Side-chain replacements in an antibody Fv against a DUF4783 protein

The target was a DUF4783 domain-containing protein from a Cyclobacteriaceae bacterium: MRTNKWIAVVVLAFIYGGAMAQTEIFAPIKDAIKANNAKEAIKHFNQSVDINIEGDVNNYSKAQAEFVLADFFKKHPASDFSIIHAGASENALMFYAICKYTSGGSSYSVLMRVKESAKKYYVHEISFIKE

The starting Fv, numbered sequentially along each chain, was: VH: DVQLVESGGGLVQPGGSLRLSCTVSGITVKSLWATWVRQAPGKGLEYIGYIWNRGREGYADSVKGRFTISKDTSKNTVYLQMNSLRAEDTAVYYCARIPIITQGMDLWGQGTLVTVSS VL: DIQMTQSPSTLSASVGDRVTITCQSSQNFGNNKELSWYQQKPGKAPKLLIYWADKLESGVPSRFSGSGSGTEFTLTISSLQPDDFATYYCAGGDVLSPWTFGQGTKLEIK

Structure prediction before any mutation:
Amino acid sequence: MRTNKWIAVVVLAFIYGGAMAQTEIFAPIKDAIKANNAKEAIKHFNQSVDINIEGDVNNYSKAQAEFVLADFFKKHPASDFSIIHAGASENALMFYAICKYTSGGSSYSVLMRVKESAKKYYVHEISFIKE
Amino acid sequence: DVQLVESGGGLVQPGGSLRLSCTVSGITVKSLWATWVRQAPGKGLEYIGYIWNRGREGYADSVKGRFTISKDTSKNTVYLQMNSLRAEDTAVYYCARIPIITQGMDLWGQGTLVTVSS
Amino acid sequence: DIQMTQSPSTLSASVGDRVTITCQSSQNFGNNKELSWYQQKPGKAPKLLIYWADKLESGVPSRFSGSGSGTEFTLTISSLQPDDFATYYCAGGDVLSPWTFGQGTKLEIK
């Protein structure tokens, strides 16, 4: 656990952060989406977020995003939601997760992008693309 | 079966403009992550740019400001608009797709030749 | 932009040989492995062989394999076949970012 005040250890862990650390950035929102809990999911959203549903992209307020997600979950209840890959851009404060969302016999590829603000990570973009 | 077919190549003078089309069948361009890649005669592959949706597009430094990628969902087509063309833009131009899960260009068109010459 | 440097530029080999091509990136990909390999024959479009550095694309023979992480990646052909004489390219980039191809490696019959 990297919660100690050892600056050298914290700096090295941050610089060399692996897929495991990047996956943990997404864990709370992954759990919320897997549970189809739109109210919980939007706690991790930026105040303004781009949501792409099958190619239809719109910018939403956090409050509007809750409705959009709740509608998607109602129409396509999750049977599973898992992270396939997570990564970071070394030149930006941006992280992404590529996920698989399954609903009955259908699958969706999900791409999420987050930025750090005040030591927390907020979703700026999320896409659901039917496979 | 999914297909990408490029068209619109030809001869153009330096400083001119040309629009290439990538017509997509078997899937919708609406949700397609599409790319353009070119290859000058006898040379290697050069990535040009991509389009995810209208607000998400990116370009290689060599073409930034001169080339624009766009989609027309009604014609199920991806476009490459090329302006201020130069002799070094002479190449075969390919379109390709990148599935989100694989992050690899798994489907390519046959290419269309653009020749920039006076 | 990311710079991708392949070596060697040209490789001569015989059927049955094991060959290795390397690709070096100016960007450290860490464990993300955002690198893919392509085969191209004259007059044809490139064909995807490997994605995520080490995953074999559907329909690609198992003699092809990829490995690597960070800044150095390899493509290996375990037993070269006549159909494998071609030019090979690596390509890398972040998700939803411009990509870069390596300059290519031409694999020629000895």

All structures and effects on binding described here were computed rather than measured.

The first step was VL Q27S, in CDR-L1, where the glutamine had rested against target Glu90. Affinity was expected to stay about the same, and the starting design remained the parent. The shorter serine only grazed Glu90, and VL Asn32 lost a hydrogen bond to the target backbone while packing rearranged elsewhere. The glutamine's contact probably contributed little.

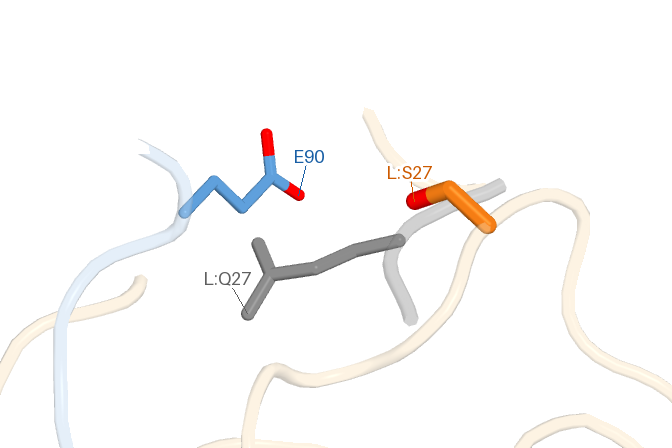
VL Q27S beside target Glu90, with the old side chain in gray, the new one in orange and the target in blue. Only one of the repeated predictions is pictured each time, with dashes for its possible hydrogen bonds; the description keeps to bonds found in a majority of the models.

VH S31G removed a CDR-H1 side chain that had lain against target Ile129. This replacement was expected to enhance affinity and was carried forward. Glycine only brushed target Gly55 and Ile129, but VH Trp52 gained packing against target Leu111 and Ser127. The benefit may have been indirect, with a smaller, more flexible residue letting the neighboring loop settle onto the target's strands.

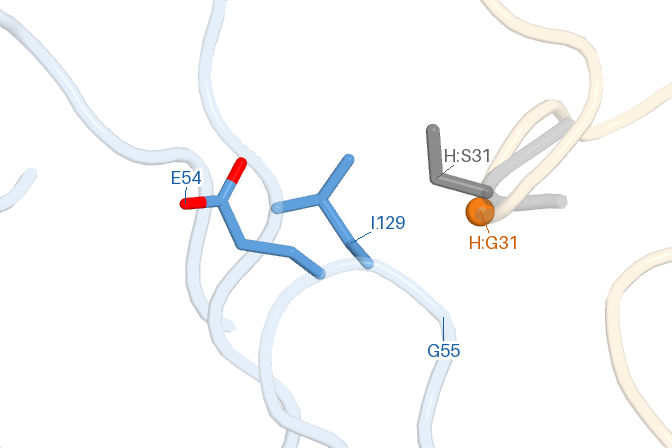
VH S31G with target Glu54, Gly55 and Ile129.

In CDR-L2, VL W52N put asparagine in place of a tryptophan that had covered target His85 and Ile98. A large reduction in affinity was expected, so the tryptophan stayed. Asparagine made no lasting contact with the target, and VH Ile101 came away from target Ile84. A short amide presumably could not stand in for the broad face of the indole.

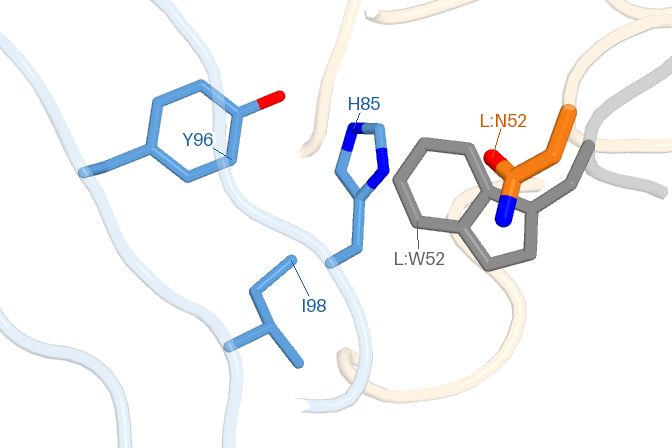
VL W52N with target His85, Tyr96 and Ile98.

The next step, VH G31D, changed the newly installed glycine, which had sat lightly against target Gly55 and Ile129. It was expected to reduce affinity sharply, and the parent kept glycine. Aspartate pressed against target Glu54 and Ile129, while contacts with target Ile84 and Gly87 disappeared elsewhere. Restoring bulk here, and placing one carboxylate beside another, were both plausible costs.

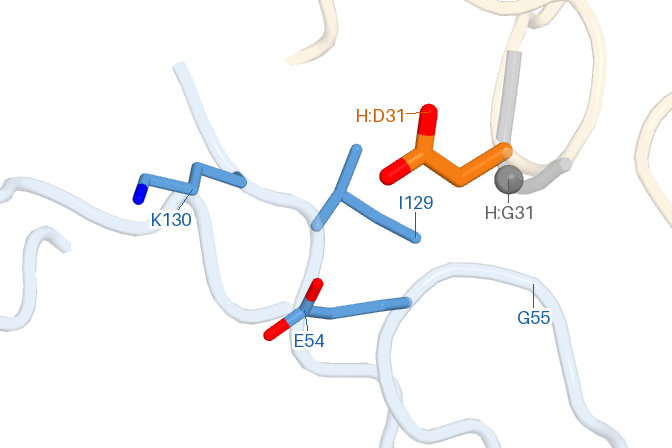
VH G31D among target Glu54, Gly55, Ile129 and Lys130.

VL W52T returned to the tryptophan over target His85 and Ile98. Threonine was expected to reduce affinity and was not kept. It scarcely reached His85, and VL Asn32 lost both its backbone hydrogen bond to that histidine and its contact with target Gly87. Together with the asparagine result, this suggested that a small polar residue could not span the patch.

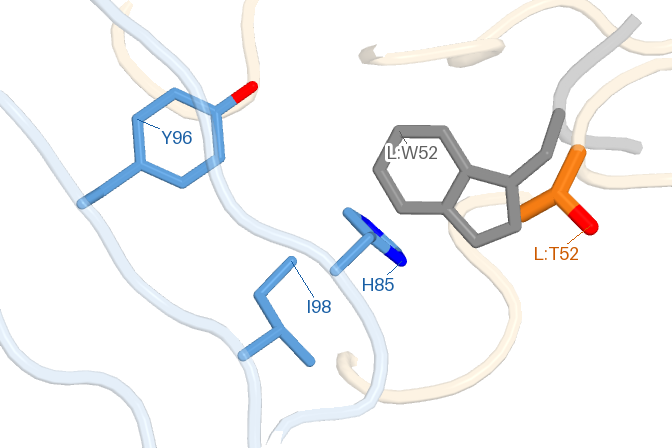
VL W52T near target His85, Tyr96 and Ile98.

In CDR-H3, VH Q103L exchanged a glutamine lying against target Ile98 for leucine. The expected effect was reduced affinity, which left the parent unchanged. Leucine still met Ile98, but VH Ile100 lost target Ile129 and VH Ile101 lost target Ser109. Although a hydrocarbon seemed a natural partner for isoleucine, its branched shape may have disturbed the seating of the rest of the loop.

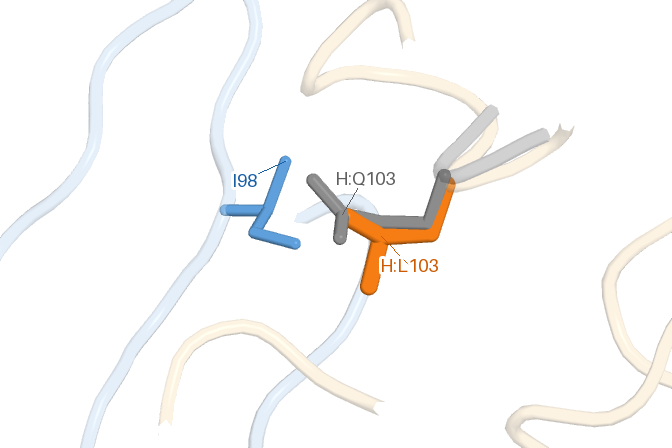
VH Q103L beside target Ile98.

VL V95I added a methylene group to a CDR-L3 residue that had touched target Tyr96. Isoleucine was expected to enhance affinity, and this variant became the parent. It kept the Tyr96 contact, while VL Leu96 lost its packing against target Leu111. These contacts did not explain the gain, though a slightly larger side chain might have filled the space beside the ring more snugly.

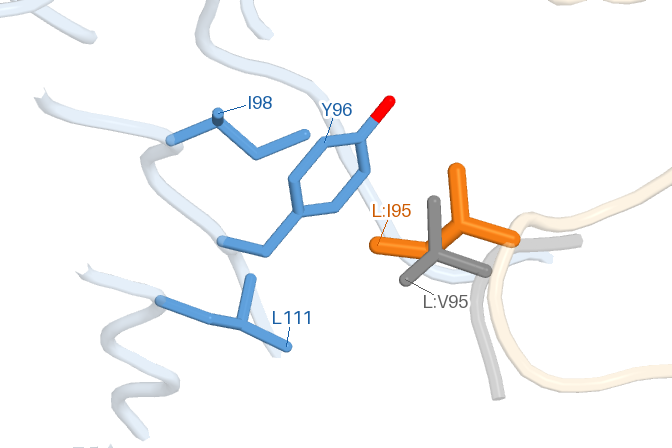
VL V95I with target Tyr96, Ile98 and Leu111.

VH W52L replaced the CDR-H2 tryptophan that had rested on target Leu111 and Ser127. Affinity was expected to be greatly reduced, and the replacement was dropped. Leucine found no stable partner on the target, and VH Ile101 lost target Ile84. Hydrophobicity alone was apparently insufficient without the reach and flat surface of the indole.

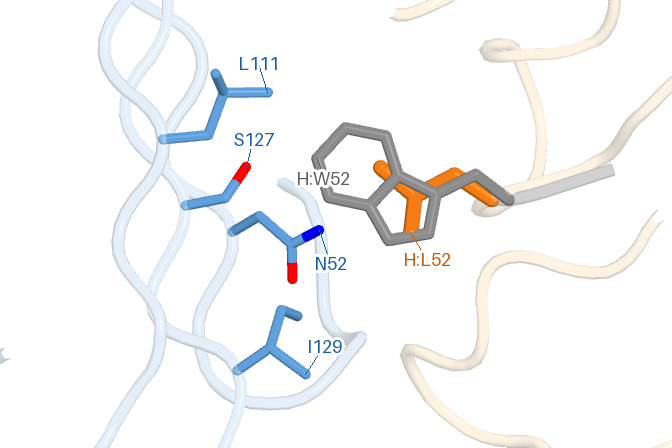
VH W52L with target Asn52, Leu111, Ser127 and Ile129.

With VL I95Y, an aromatic ring took the place of the isoleucine against target Tyr96. This was expected to reduce affinity, so isoleucine was retained. Tyrosine reached target Tyr96, Leu111 and Arg113 and hydrogen-bonded to target Glu125. However, VL Asp94 lost its hydrogen bond to the backbone of target Glu90, VL Leu96 left Arg113, and VH Ile101 left target Ile84. The ring seemed to have made its contacts at the expense of more useful ones.

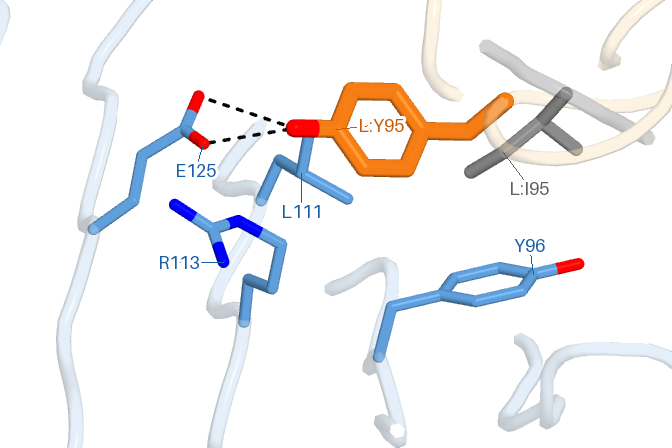
VL I95Y among target Tyr96, Leu111, Arg113 and Glu125.

VH I100H altered the CDR-H3 isoleucine that had nestled among target Ile98, Ser109 and Ile129. A severe reduction in affinity was expected, and the parent stood. The variant could not be placed reliably on the target, so no new contacts could be read. A flat, polar imidazole was probably a poor match for this largely aliphatic surface.

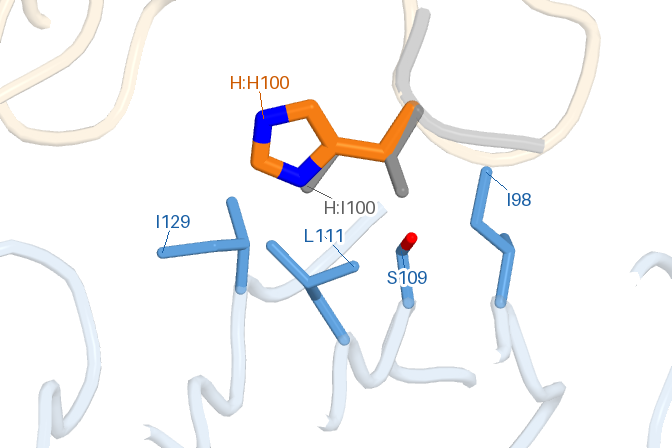
VH I100H with target Ile98, Ser109, Leu111 and Ile129.

VL G30M introduced a long side chain at a CDR-L1 glycine that had made no consistent target contact. It was expected to reduce affinity substantially and was set aside. Methionine lay against target Ala88 and Ser89, but the Fv shifted. CDR-H3 lost contacts with target Ile84 and Ile129, and VL Asn32 lost its backbone hydrogen bond to target His85. The original fit may have depended on glycine's small size or backbone freedom.

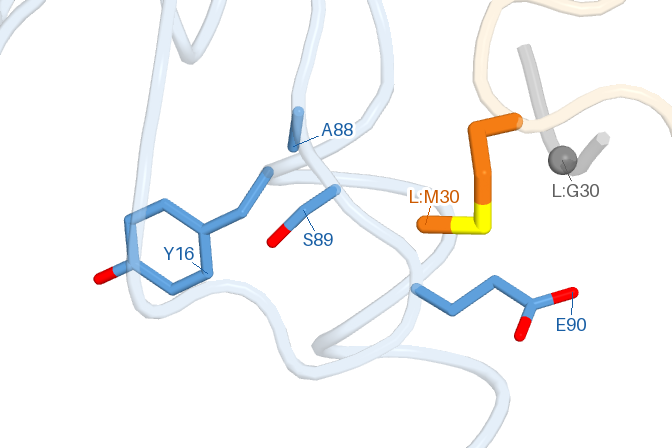
VL G30M near target Tyr16, Ala88, Ser89 and Glu90.

VL I95M revisited the isoleucine beside target Tyr96. Reduced affinity was expected, and the parent again kept isoleucine. Methionine touched target Tyr96 and Leu111, but, as with tyrosine, the hydrogen bond from VL Asp94 to target Glu90 and the contact between VH Ile101 and target Ile84 were lost. The position appeared to suit a compact, branched residue a little larger than valine.

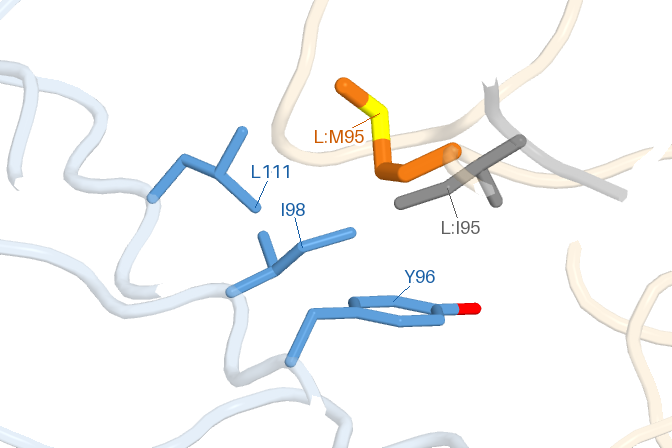
VL I95M with target Tyr96, Ile98 and Leu111.

VH I100E placed glutamate where isoleucine had met target Ile98, Ser109 and Ile129. The replacement was expected to reduce affinity greatly and was discarded. As with histidine, no dependable bound arrangement emerged. Both results pointed to a need for nonpolar packing here, and a carboxylate would likely have been costly to strip of water.

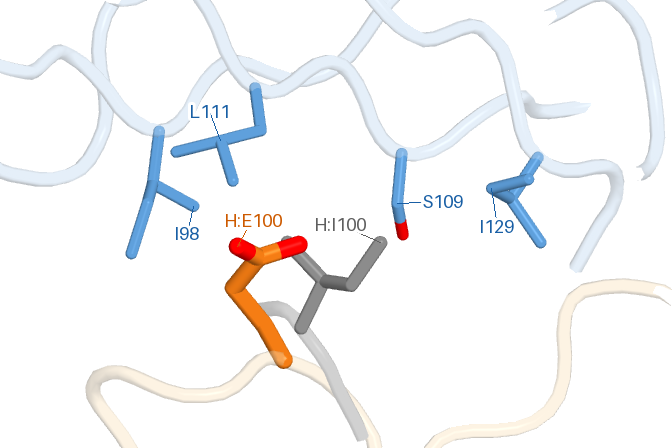
VH I100E laid onto the parent's pose, with target Ile98, Ser109, Leu111 and Ile129.

In CDR-L3, VL S97N changed a serine that had no persistent contact with the target. Asparagine was expected to reduce affinity, so serine remained. The new residue did not engage the target either, and the only contact lost was between VH Ile101 and target Ile84. Nothing at the replaced position accounted for the result.

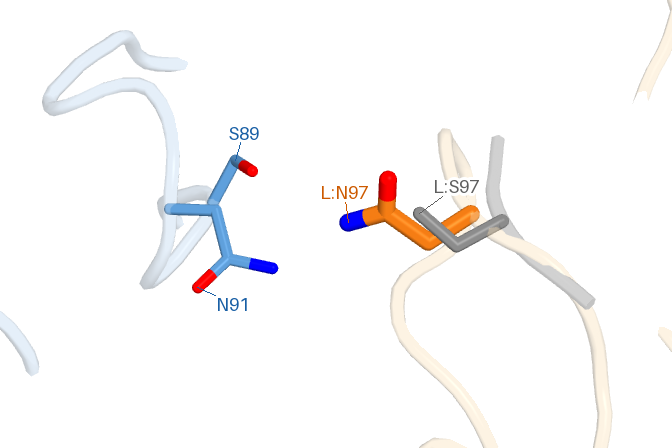
VL S97N with target Ser89 and Asn91.

VH G55R put arginine at a CDR-H2 glycine that had not steadily touched the target. Enhanced affinity was expected, and the variant became the parent. Arginine formed a salt bridge with target Asp50 and lay along target Val57. VH Arg54 also gained a hydrogen bond to target Asn58, and VH Ile100 gained packing and a backbone hydrogen bond with target Glu131. The likely advantage was a side chain long enough to reach an acidic partner while covering a nonpolar neighbor.

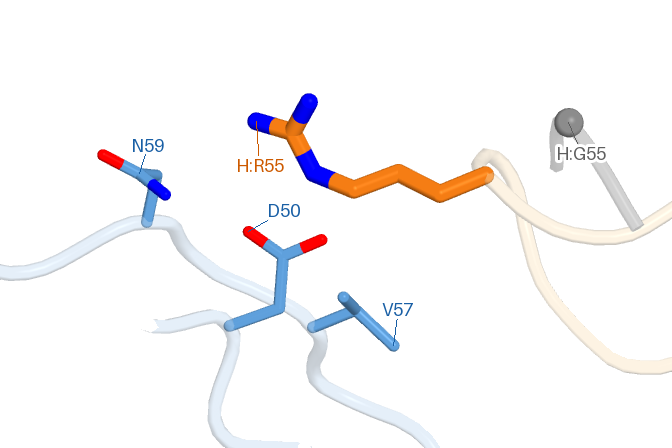
VH G55R with target Asp50, Val57 and Asn59.

VL N28M replaced a CDR-L1 asparagine that had lacked any regular target contact. This step was expected to reduce affinity and was not adopted. Methionine merely skimmed target Ile15. VL gained hydrogen bonds to target His85 and Ala86, but CDR-H3 lost its contacts with target Glu131 and Ile84, a trade that may have been unfavorable.

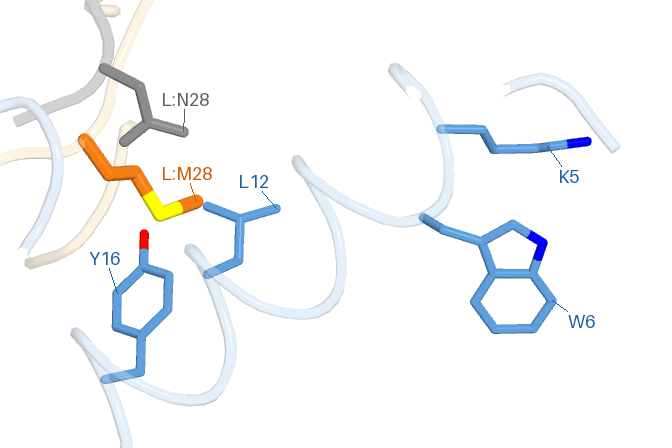
VL N28M with target Lys5, Trp6, Leu12 and Tyr16.

The best design overall carried VH S31G, VH G55R and VL V95I. Together they were expected to enhance affinity greatly over the start, and the interface was modelled with confidence. Its sequence was: VH: DVQLVESGGGLVQPGGSLRLSCTVSGITVKGLWATWVRQAPGKGLEYIGYIWNRRREGYADSVKGRFTISKDTSKNTVYLQMNSLRAEDTAVYYCARIPIITQGMDLWGQGTLVTVSS VL: DIQMTQSPSTLSASVGDRVTITCQSSQNFGNNKELSWYQQKPGKAPKLLIYWADKLESGVPSRFSGSGSGTEFTLTISSLQPDDFATYYCAGGDILSPWTFGQGTKLEIK

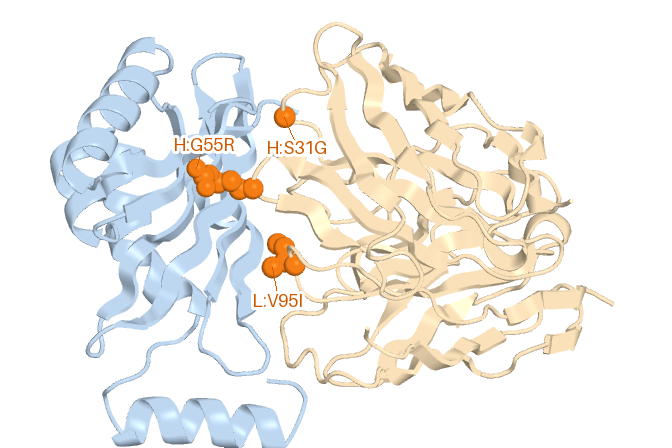
The final complex, with the target in pale blue, the Fv in pale orange and the side chains that differ from the start as orange spheres.

Taken together, the predictions favored a binder that covered the nonpolar face of the target's strands with closely fitting side chains. They called for an aliphatic residue at VH 100, against target Ile98, Ser109 and Ile129, and for two broad aromatics, VH Trp52 on target Leu111 and Ser127 and VL Trp52 on target His85 and Ile98. At VL 95, isoleucine was preferred to valine, methionine and tyrosine, and in the final model it touched target Tyr96, Ile98 and Leu111. Glutamine was preferred to leucine at VH 103.

Around that core, the favored design set basic side chains against target acids: VH Arg55 against Asp50, alongside the inherited and untested pairs of VH Lys30 with Asp56 and VH Arg56 with Glu125. The predictions argued against shrinking either tryptophan, putting polarity or charge at VH 100, and adding side chains at VH Gly31 or VL Gly30. They also tended to disfavor new contacts that came at the cost of existing ones, with the separation of VH Ile101 from target Ile84 a recurring warning sign, though not a proven cause.